# Substitutions in a minibinder against a pentapeptide repeat protein

The surface this binder covers is a run of neighbouring loops on a bacterial pentapeptide repeat-containing protein. It mixes exposed aromatic and aliphatic side chains with aspartates and arginines. The binder, 70 residues long, lies across it with two helices and their connecting loop.

Target sequence: MTPEECLAAHARGEPLADLDLAFIDLTGAELAGADLSDTTLTAAHLEGAHLAEANLAGCFAAEVYLEGARLRRVRAEGGFFQRARLVRVDLAEAVLVDCDLAGADLSQADLTGADLTGATLVDADLSGARLAGARLAGAILRGANLAGADLTGADLTGCDLRKVNIRGARFEGATTDGVLFYGTPPWGGPADSRDWREARPESGED

Starting binder: MTIEEKIAIVQEYIADIHAWFRRRRELFREAIRRDDENSSDVGPDSPASQAMLRAEVALQRILAELEQEQ

Backbone model:
Amino acid sequence: MTPEECLAAHARGEPLADLDLAFIDLTGAELAGADLSDTTLTAAHLEGAHLAEANLAGCFAAEVYLEGARLRRVRAEGGFFQRARLVRVDLAEAVLVDCDLAGADLSQADLTGADLTGATLVDADLSGARLAGARLAGAILRGANLAGADLTGADLTGCDLRKVNIRGARFEGATTDGVLFYGTPPWGGPADSRDWREARPESGED
Amino acid sequence: MTIEEKIAIVQEYIADIHAWFRRRRELFREAIRRDDENSSDVGPDSPASQAMLRAEVALQRILAELEQEQ
């Protein structure tokens, strides 16, 4: 399916679900509200695309290019976005429950109010991201970069933040019950959170 | 083998890889719940997960080339 065929189908109100759109060039495409559920978007080009309120649930979008895209309030439950390029994306109020975002570049993304419950963000770059009020309950951020991120008011209940870079991150008002973290947490909880999991601090002599 | 037959074979391998990732995600979550020191063996940063991701990308490239020949 060509980019022109995709846009024409969407303009007619036809779903783009269950398609193979790997490597497709949809740069800047007008796809607001599109049904892209269960579609393969591997390494597709969607830079600057308009995808507000689109359905990306269950999609396979490994290494997708989404820099600067507008994804406000998208639904992407269970989607795979491993190593996706999401620099400066607008994901405000997006539903990203149970997503795999491992190794994704979300630097400077707007994730304000997004639902990342249960998401996998291992080794993701969230430097400078806006996560104010985001829901990250049970999310796994092991090895992620949160340098300079805004997590004010975020729900971090039960998050795995071990090996996370938190330099300059803001945590005012965040819920941190049960967070796994090595060392002294910036939100004032106990070091290493040992009583939560009975875990020992990683090389605590540092 | 026809182009259509090659396309069907490549599509089947891609579907198998996607199913493998769905199962791997569940395994990783279970390992994290157990606070298992082996969680990195099944995690997305594991060598197996990275190799499967590279395989998926490569097969998608092959599929795109085959579809252009139709």
């Amino acid at each position: 399916m060509t980019p022109e065929e995709c846009l024409a189908a969407h303009a007619r109100g036809e779903p783009l679900a269950d398609l193979d759109l790997a490597f497709i060039d949809l740069t800047g495409a007008e796809l607001a509200g599109a049904d892209l559920s269960d579609t393969t978007l591997t390494a597709a080009h969607l830079e600057g695309a308009h995808l507000a309120e689109a359905n990306l649930a269950g999609c396979f979008a490994a290494e997708v290019y989404l820099e600067g895209a507008r994804l406000r309030r998208v639904r992407a439950e269970g989607g795979f976005f491993q190593r996706a390029r999401l620099v400066r994306v607008d994901l405000a109020e997006a539903v990203l429950v149970d997503c795999d975002l491992a190794g994704a570049d979300l630097s400077q993304a707007d994730l304000t109010g997004a639902d990342l419950t249960g998401a996998t963000l291992v080794d993701a770059d969230l430097s400078g991201a806006r996560l104010a009020g985001a829901r990250l309950a049970g999310a796994i951020l092991r090895g992620a970069n949160l340098a300079g991120a805004d997590l004010t008011g975020a729900d971090l209940t039960g998050c795995d933040l071990r090996k996370v870079n938190i330099r300059g991150a803001r945590f005012e008002g965040a819920t941190t019950d049960g967070v796994l973290f090595y060392g002294t947490p910036p939100w004032g909880g106990p070091a290493d959170s040992r009583d939560w999991r009975e875990a020992r601090p990683e090389s605590g002599e540092d | 083998m026809t182009i259509e037959e090659k396309i069907a074979i490549v599509q089947e391998y891609i579907a198998d890889i996607h199913a493998w990732f769905r199962r791997r995600r569940e395994l990783f979550r279970e390992a994290i719940r157990r606070d298992d020191e082996n969680s990195s063996d099944v995690g997305p940063d594991s060598p197996a997960s990275q190799a499967m991701l590279r395989a998926e990308v490569a097969l998608q490239r092959i599929l795109a080339e085959l579809e252009q020949e139709q």

All structures and outcomes here are computed, and none is measured. Each candidate is built on the incumbent, the best design so far, and compared with it. Substitutions always refer to the binder.

## 1. R22N/R29L

In the first helix, R22 rests on target F80, while R29 forms a salt bridge with target D98 and a hydrogen bond to the G118 backbone. Flagging R22N/R29L: probably far looser than the incumbent.

The model finds no reliable placement for this binder. Leucine can make neither of R29's polar bonds, a plausible cost, though shortening residue 22 may also matter.

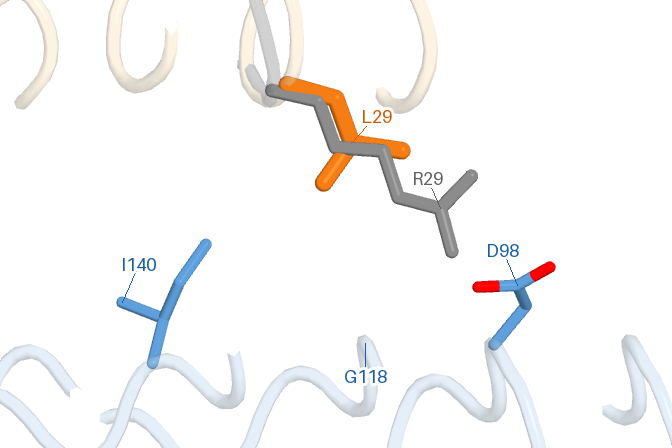
R29L, overlaid on the incumbent's pose near target D98, G118 and I140, with the old side chain gray, the new one orange and target residues blue. Only one of the repeated predictions is pictured each time, with dashes for its possible hydrogen bonds; the discussion ignores those that don't recur across predictions.

## 2. F21L/L53V

F21 lies against target F60 and F80, and L53, in the second helix, against target A62, Q82 and R83. With F21L/L53V on the binder, predicted binding is down.

L21 still reaches both rings, but V53 keeps only target Q82. Binder F28 also loses target T120 and V122. New salt bridges elsewhere apparently do not make up for the thinner packing.

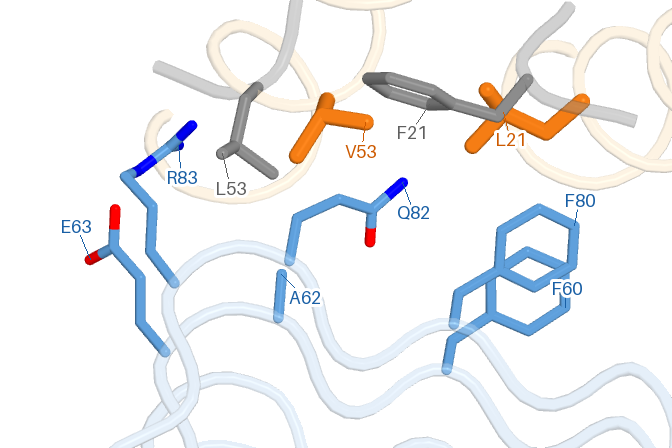
L53V and F21L among target F60, A62, F80, Q82 and R83.

## 3. H18L/I32Y

H18 sits on target T40 and F60, and I32, late in the first helix, on target I140. Upon H18L/I32Y, the complex is predicted to form far less readily.

No dependable pose emerges. Leucine lacks histidine's flat, polar ring, and tyrosine adds bulk and a hydroxyl, so either could be responsible.

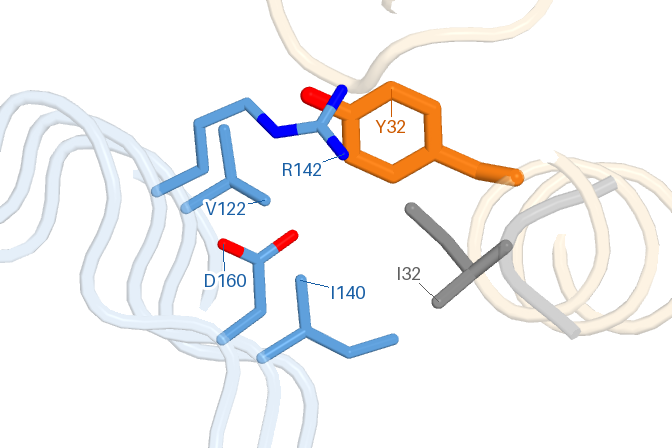
I32Y, overlaid on the incumbent's pose near target V122, I140, R142 and D160.

## 4. I32P/R61I

I32 touches target I140, and R61, in the second helix, leans on target F23. In this model, I32P/R61I appears to leave the binder worse at binding.

I61 preserves the contact with target F23, but P32 has no consistent partner, and binder F21 and E56 slip off target F60. Proline lacks a backbone amide hydrogen and may distort the helix.

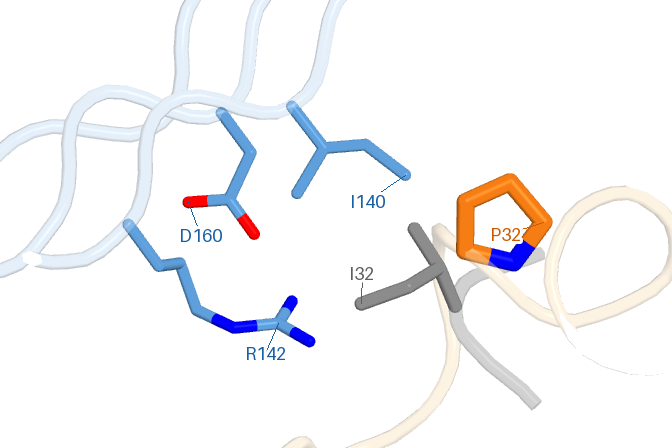
I32P beside target I140, R142 and D160.

## 5. H18D/R33D

H18 contacts target T40 and F60, whereas R33 has no lasting contact with the target. The binder carrying H18D/R33D is predicted to underperform the incumbent by a wide margin.

Its position on the target is uncertain. Aspartate is a poor partner for a phenyl ring, and the added negative charge may be unwelcome on an aspartate-rich surface.

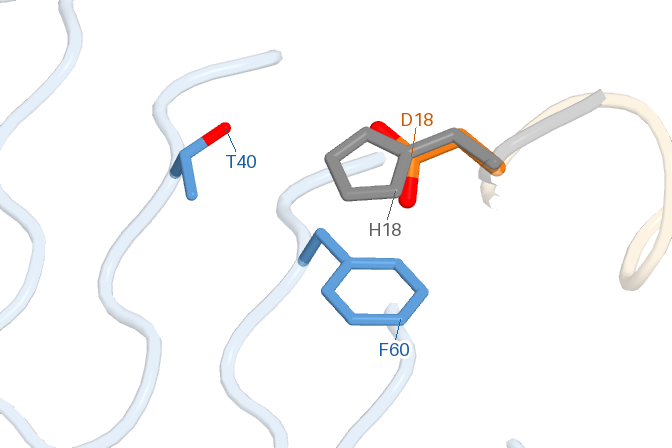
H18D, overlaid on the incumbent's pose near target T40 and F60.

## 6. F21I/I32R

F21 spans target F60 and F80, and I32 covers target I140. Flagging F21I/I32R: probably much looser than the incumbent.

The model cannot settle on a complex. Branched isoleucine may fit the rings poorly, while arginine brings positive charge to a hydrophobic spot near target R142.

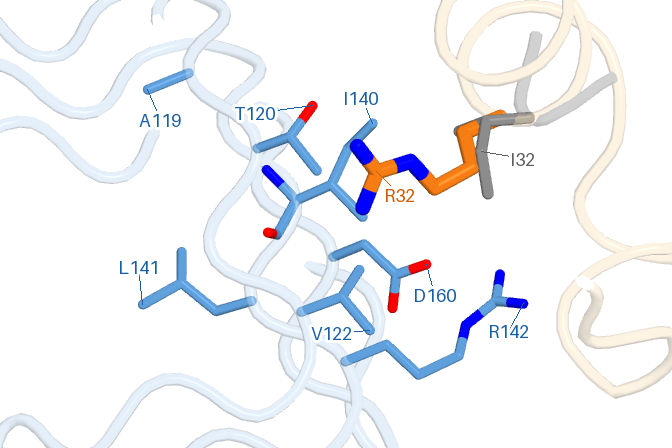
I32R, overlaid on the incumbent's pose near target V122, I140, R142 and D160.

## 7. R25S/I32F

R25 hydrogen-bonds to the backbone of target G78 and D98 and lies along G78 and F80. I32 meets target I140. With R25S/I32F, predicted binding is about flat, and the incumbent stays.

S25 retains only target F80, while F32 spreads over target G138, I140, D160 and L180. The broader packing may offset the lost hydrogen bonds, or neither change may matter much.

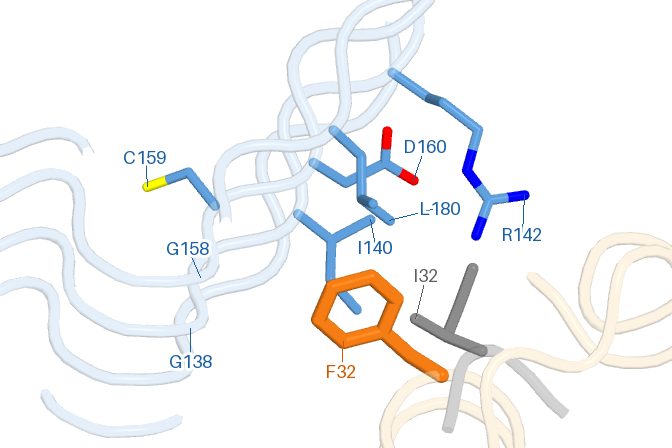
I32F among target G138, I140, D160 and L180.

## 8. R29L/S39Q

R29 engages target D98 and G118, and S39, in the connecting loop, hydrogen-bonds to target R142. Upon R29L/S39Q, the modelled complex forms much less readily.

There is no trustworthy pose to inspect. R29L has now accompanied two large predicted losses, which suggests that the bridge to target D98 matters, although it is never tested alone.

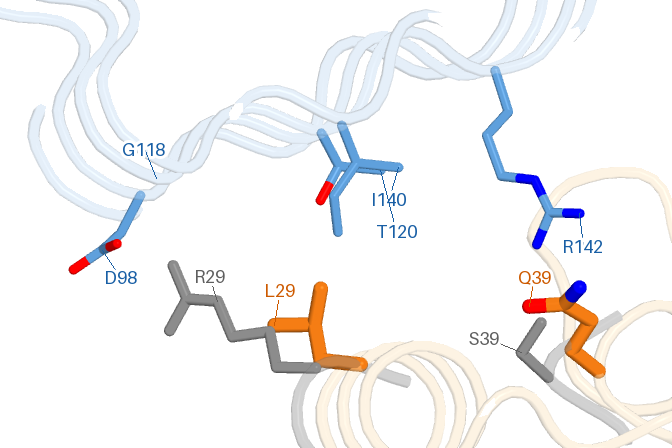
R29L and S39Q near target D98, G118 and R142.

## 9. R29K/I32V

R29 pairs with target D98 and bonds to the G118 backbone, while I32 rests on target I140. In this model, R29K/I32V appears to leave the binder better at binding, and it becomes the incumbent.

K29 keeps the salt bridge without the backbone bond, and V32 still touches target I140. Positive charge thus seems to be the useful feature at position 29. The contacts do not explain the gain itself.

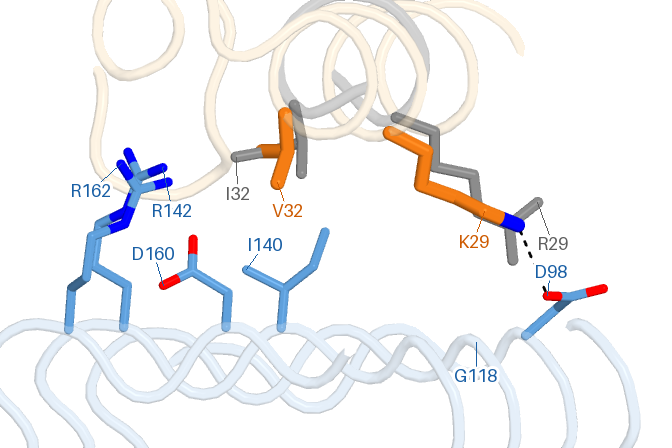
I32V and R29K near target D98, G118 and I140.

## 10. H18N/R61Q

In the new incumbent, H18 touches target F60, and R61 touches target F23. The binder carrying H18N/R61Q is predicted to fall far short of the incumbent.

Both new residues keep those partners, but binder F21 and E56 lose target F60. Histidine may help organize the packing around that ring, though the charge lost at position 61 could also contribute.

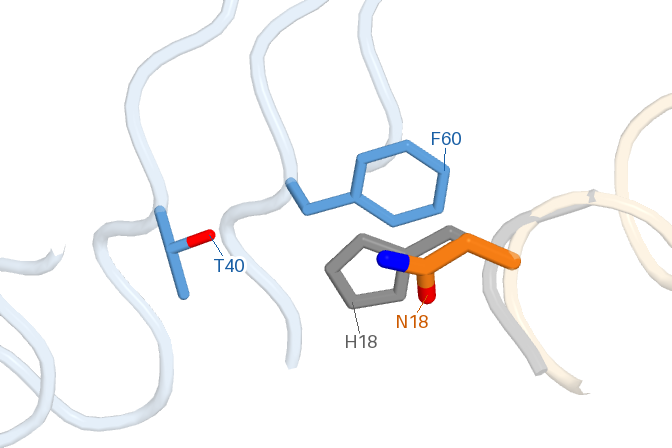
H18N beside target T40 and F60.

## 11. H18L/F21P

H18 and F21 both lie on target F60, with F21 also reaching F80. Flagging H18L/F21P: probably far looser than the incumbent.

No convincing arrangement is found. The pair removes neighbouring rings from the aromatic patch and puts proline inside a helix, which likely disturbs both packing and backbone.

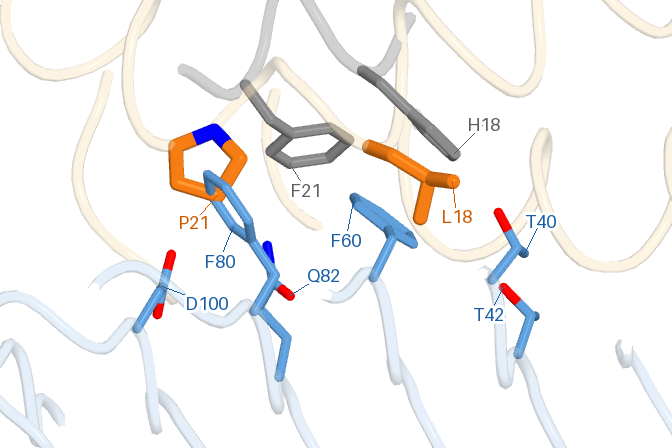
F21P and H18L, overlaid on the incumbent's pose near target T40, F60 and F80.

## 12. R25E/D35M

R25 bonds to the backbone of target G78 and D98, and loop residue D35 forms a salt bridge with target R162. With R25E/D35M, predicted binding is sharply down.

The pose is unresolved. Serine was tolerated at position 25 alongside I32F, so losing arginine may matter less than placing an acid near target D98. Methionine also cannot pair with target R162.

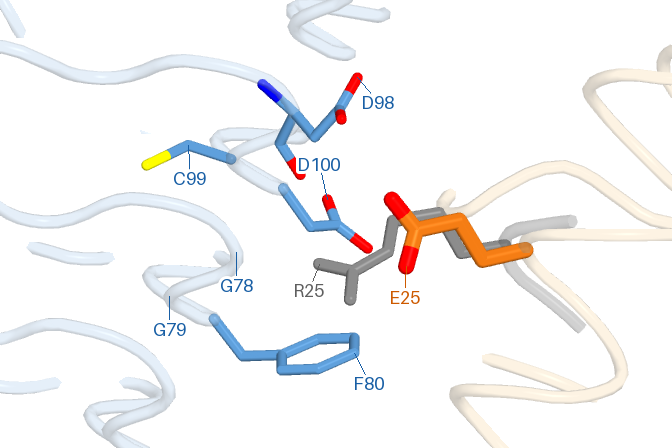
R25E, overlaid on the incumbent's pose near target G78, F80, D98 and D100.

## 13. Q50E/E67K

Both positions are in the second helix. Q50 has no regular target partner, and E67 sits close to the like-charged target D20. Upon Q50E/E67K, the complex is predicted to form more readily, and this candidate takes over as incumbent.

K67 forms a salt bridge with target D20, while E50 only grazes target R83. Turning repulsion into attraction is the likeliest explanation, though the two substitutions are not separated.

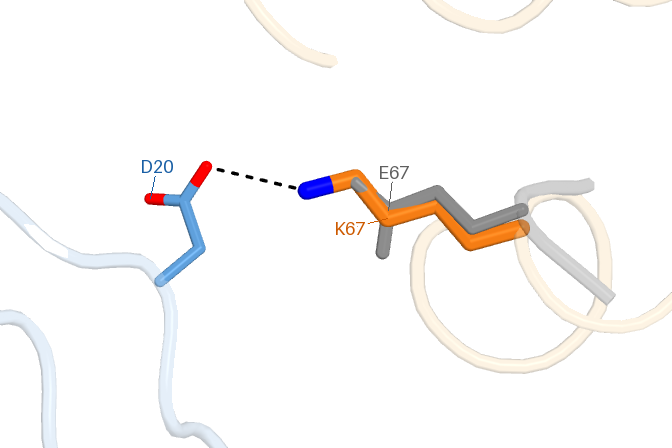
E67K beside target D20.

## 14. Q11R/Q60T

Q11, early in the first helix, just brushes target D20. Binder Q60, in the second, lies on target A22 and T42. In this model, Q11R/Q60T appears to improve binding, and both substitutions are carried forward.

R11 adds a salt bridge to target D20, and T60 keeps glutamine's partners. Binder H18 regains target T40, L53 reaches target F60, and L63 meets target D20. The new charge pair and a compact threonine may together seat the helices more closely.

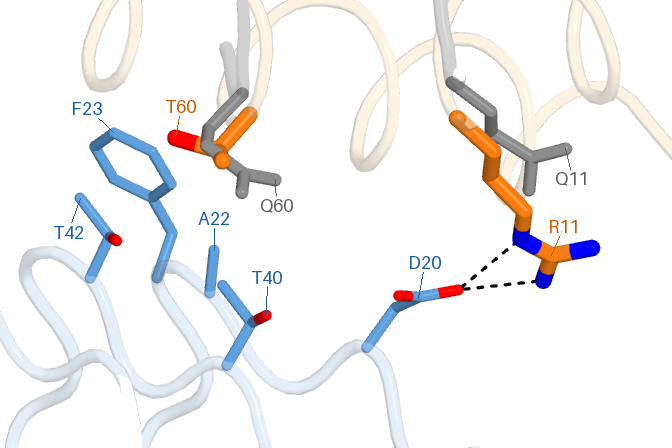
Q60T and Q11R near target D20, A22 and T42.

## 15. K29I/L53D

K29 bridges to target D98, and L53 nestles among target F60, A62, Q82 and R83. The binder carrying K29I/L53D is predicted to underperform the incumbent badly.

I29 loses the bridge and only skims target I140. D53 gains a hydrogen bond to target Q82 and a salt bridge with R83, but leaves F60 and A62. Those polar bonds seem insufficient to repay the lost packing and the lost charge at position 29.

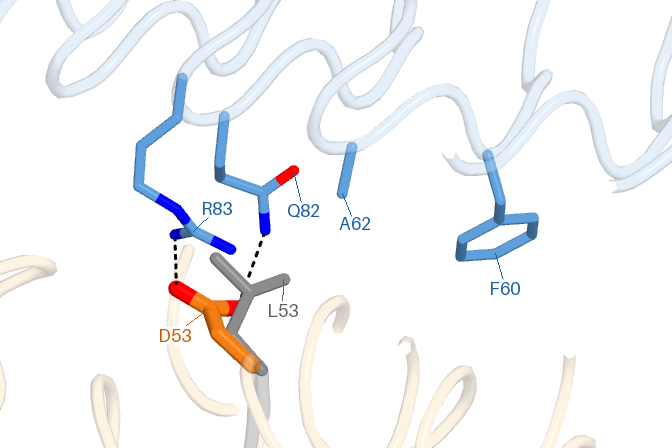
L53D among target F60, A62, Q82 and R83.

## 16. R11H/T60Y

R11 pairs with target D20, and T60 rests on target A22 and T42. Flagging R11H/T60Y: probably much looser than the incumbent.

H11 hardly reaches target D20. Y60 extends across target D20, A22, F23, T40 and T42 and hydrogen-bonds to T40. However, binder H18 loses target T40, and F21 and L53 lose target F60. Tyrosine may crowd out its neighbours, compounding the loss of the salt bridge.

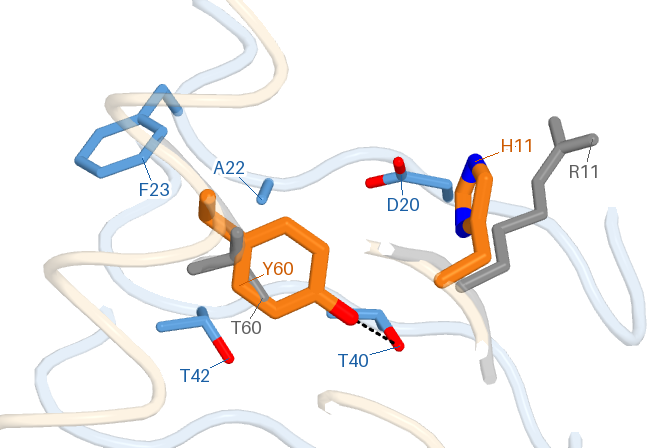
T60Y and R11H near target D20, A22, F23, T40 and T42.

## The resulting design

The best design is candidate 14, which carries Q11R/R29K/I32V/Q50E/Q60T/E67K relative to the start. It is predicted to bind far better than the starting binder, and the model is confident in its interface.

Final binder: MTIEEKIAIVREYIADIHAWFRRRRELFKEAVRRDDENSSDVGPDSPASEAMLRAEVALTRILAELKQEQ

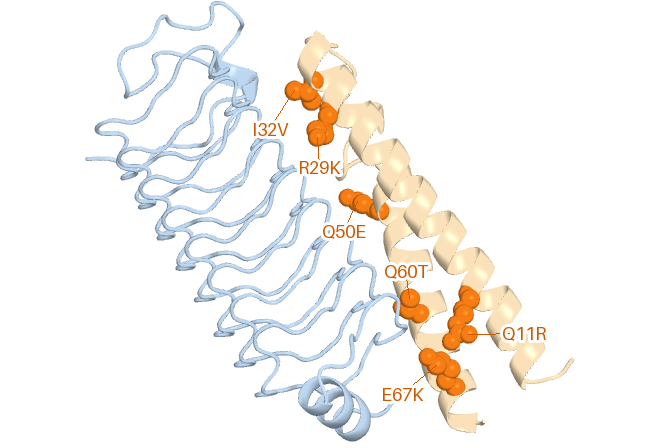
The whole final complex, with the target pale blue, the binder pale orange and side chains that differ from the start as orange spheres.

## What this target wants

The predictions favor keeping the packing around target F60 and F80, supplied by binder H18, F21 and L53, with support from R22, R25 and E56. Every candidate that replaces H18, F21 or L53 fares worse, although always alongside a second substitution. Further along, binder F28 and P44 cover target T120 and V122. Position 32 suits a hydrophobic residue against target I140: valine is in the best design, and phenylalanine appears tolerable.

They also favor complementary charge around that packing: lysine or arginine at binder position 29 for target D98, and R11 and K67 for target D20. The binder's loop retains D35 against target R162 and R194, and S39 and S40 against target R142. At binder position 60, compact threonine is favored over tyrosine.

The predictions argue against acids facing target D20 or D98, uncharged aliphatic residues at position 29, proline in the first helix, and bulky side chains that gain contacts at the expense of the packing on target F60.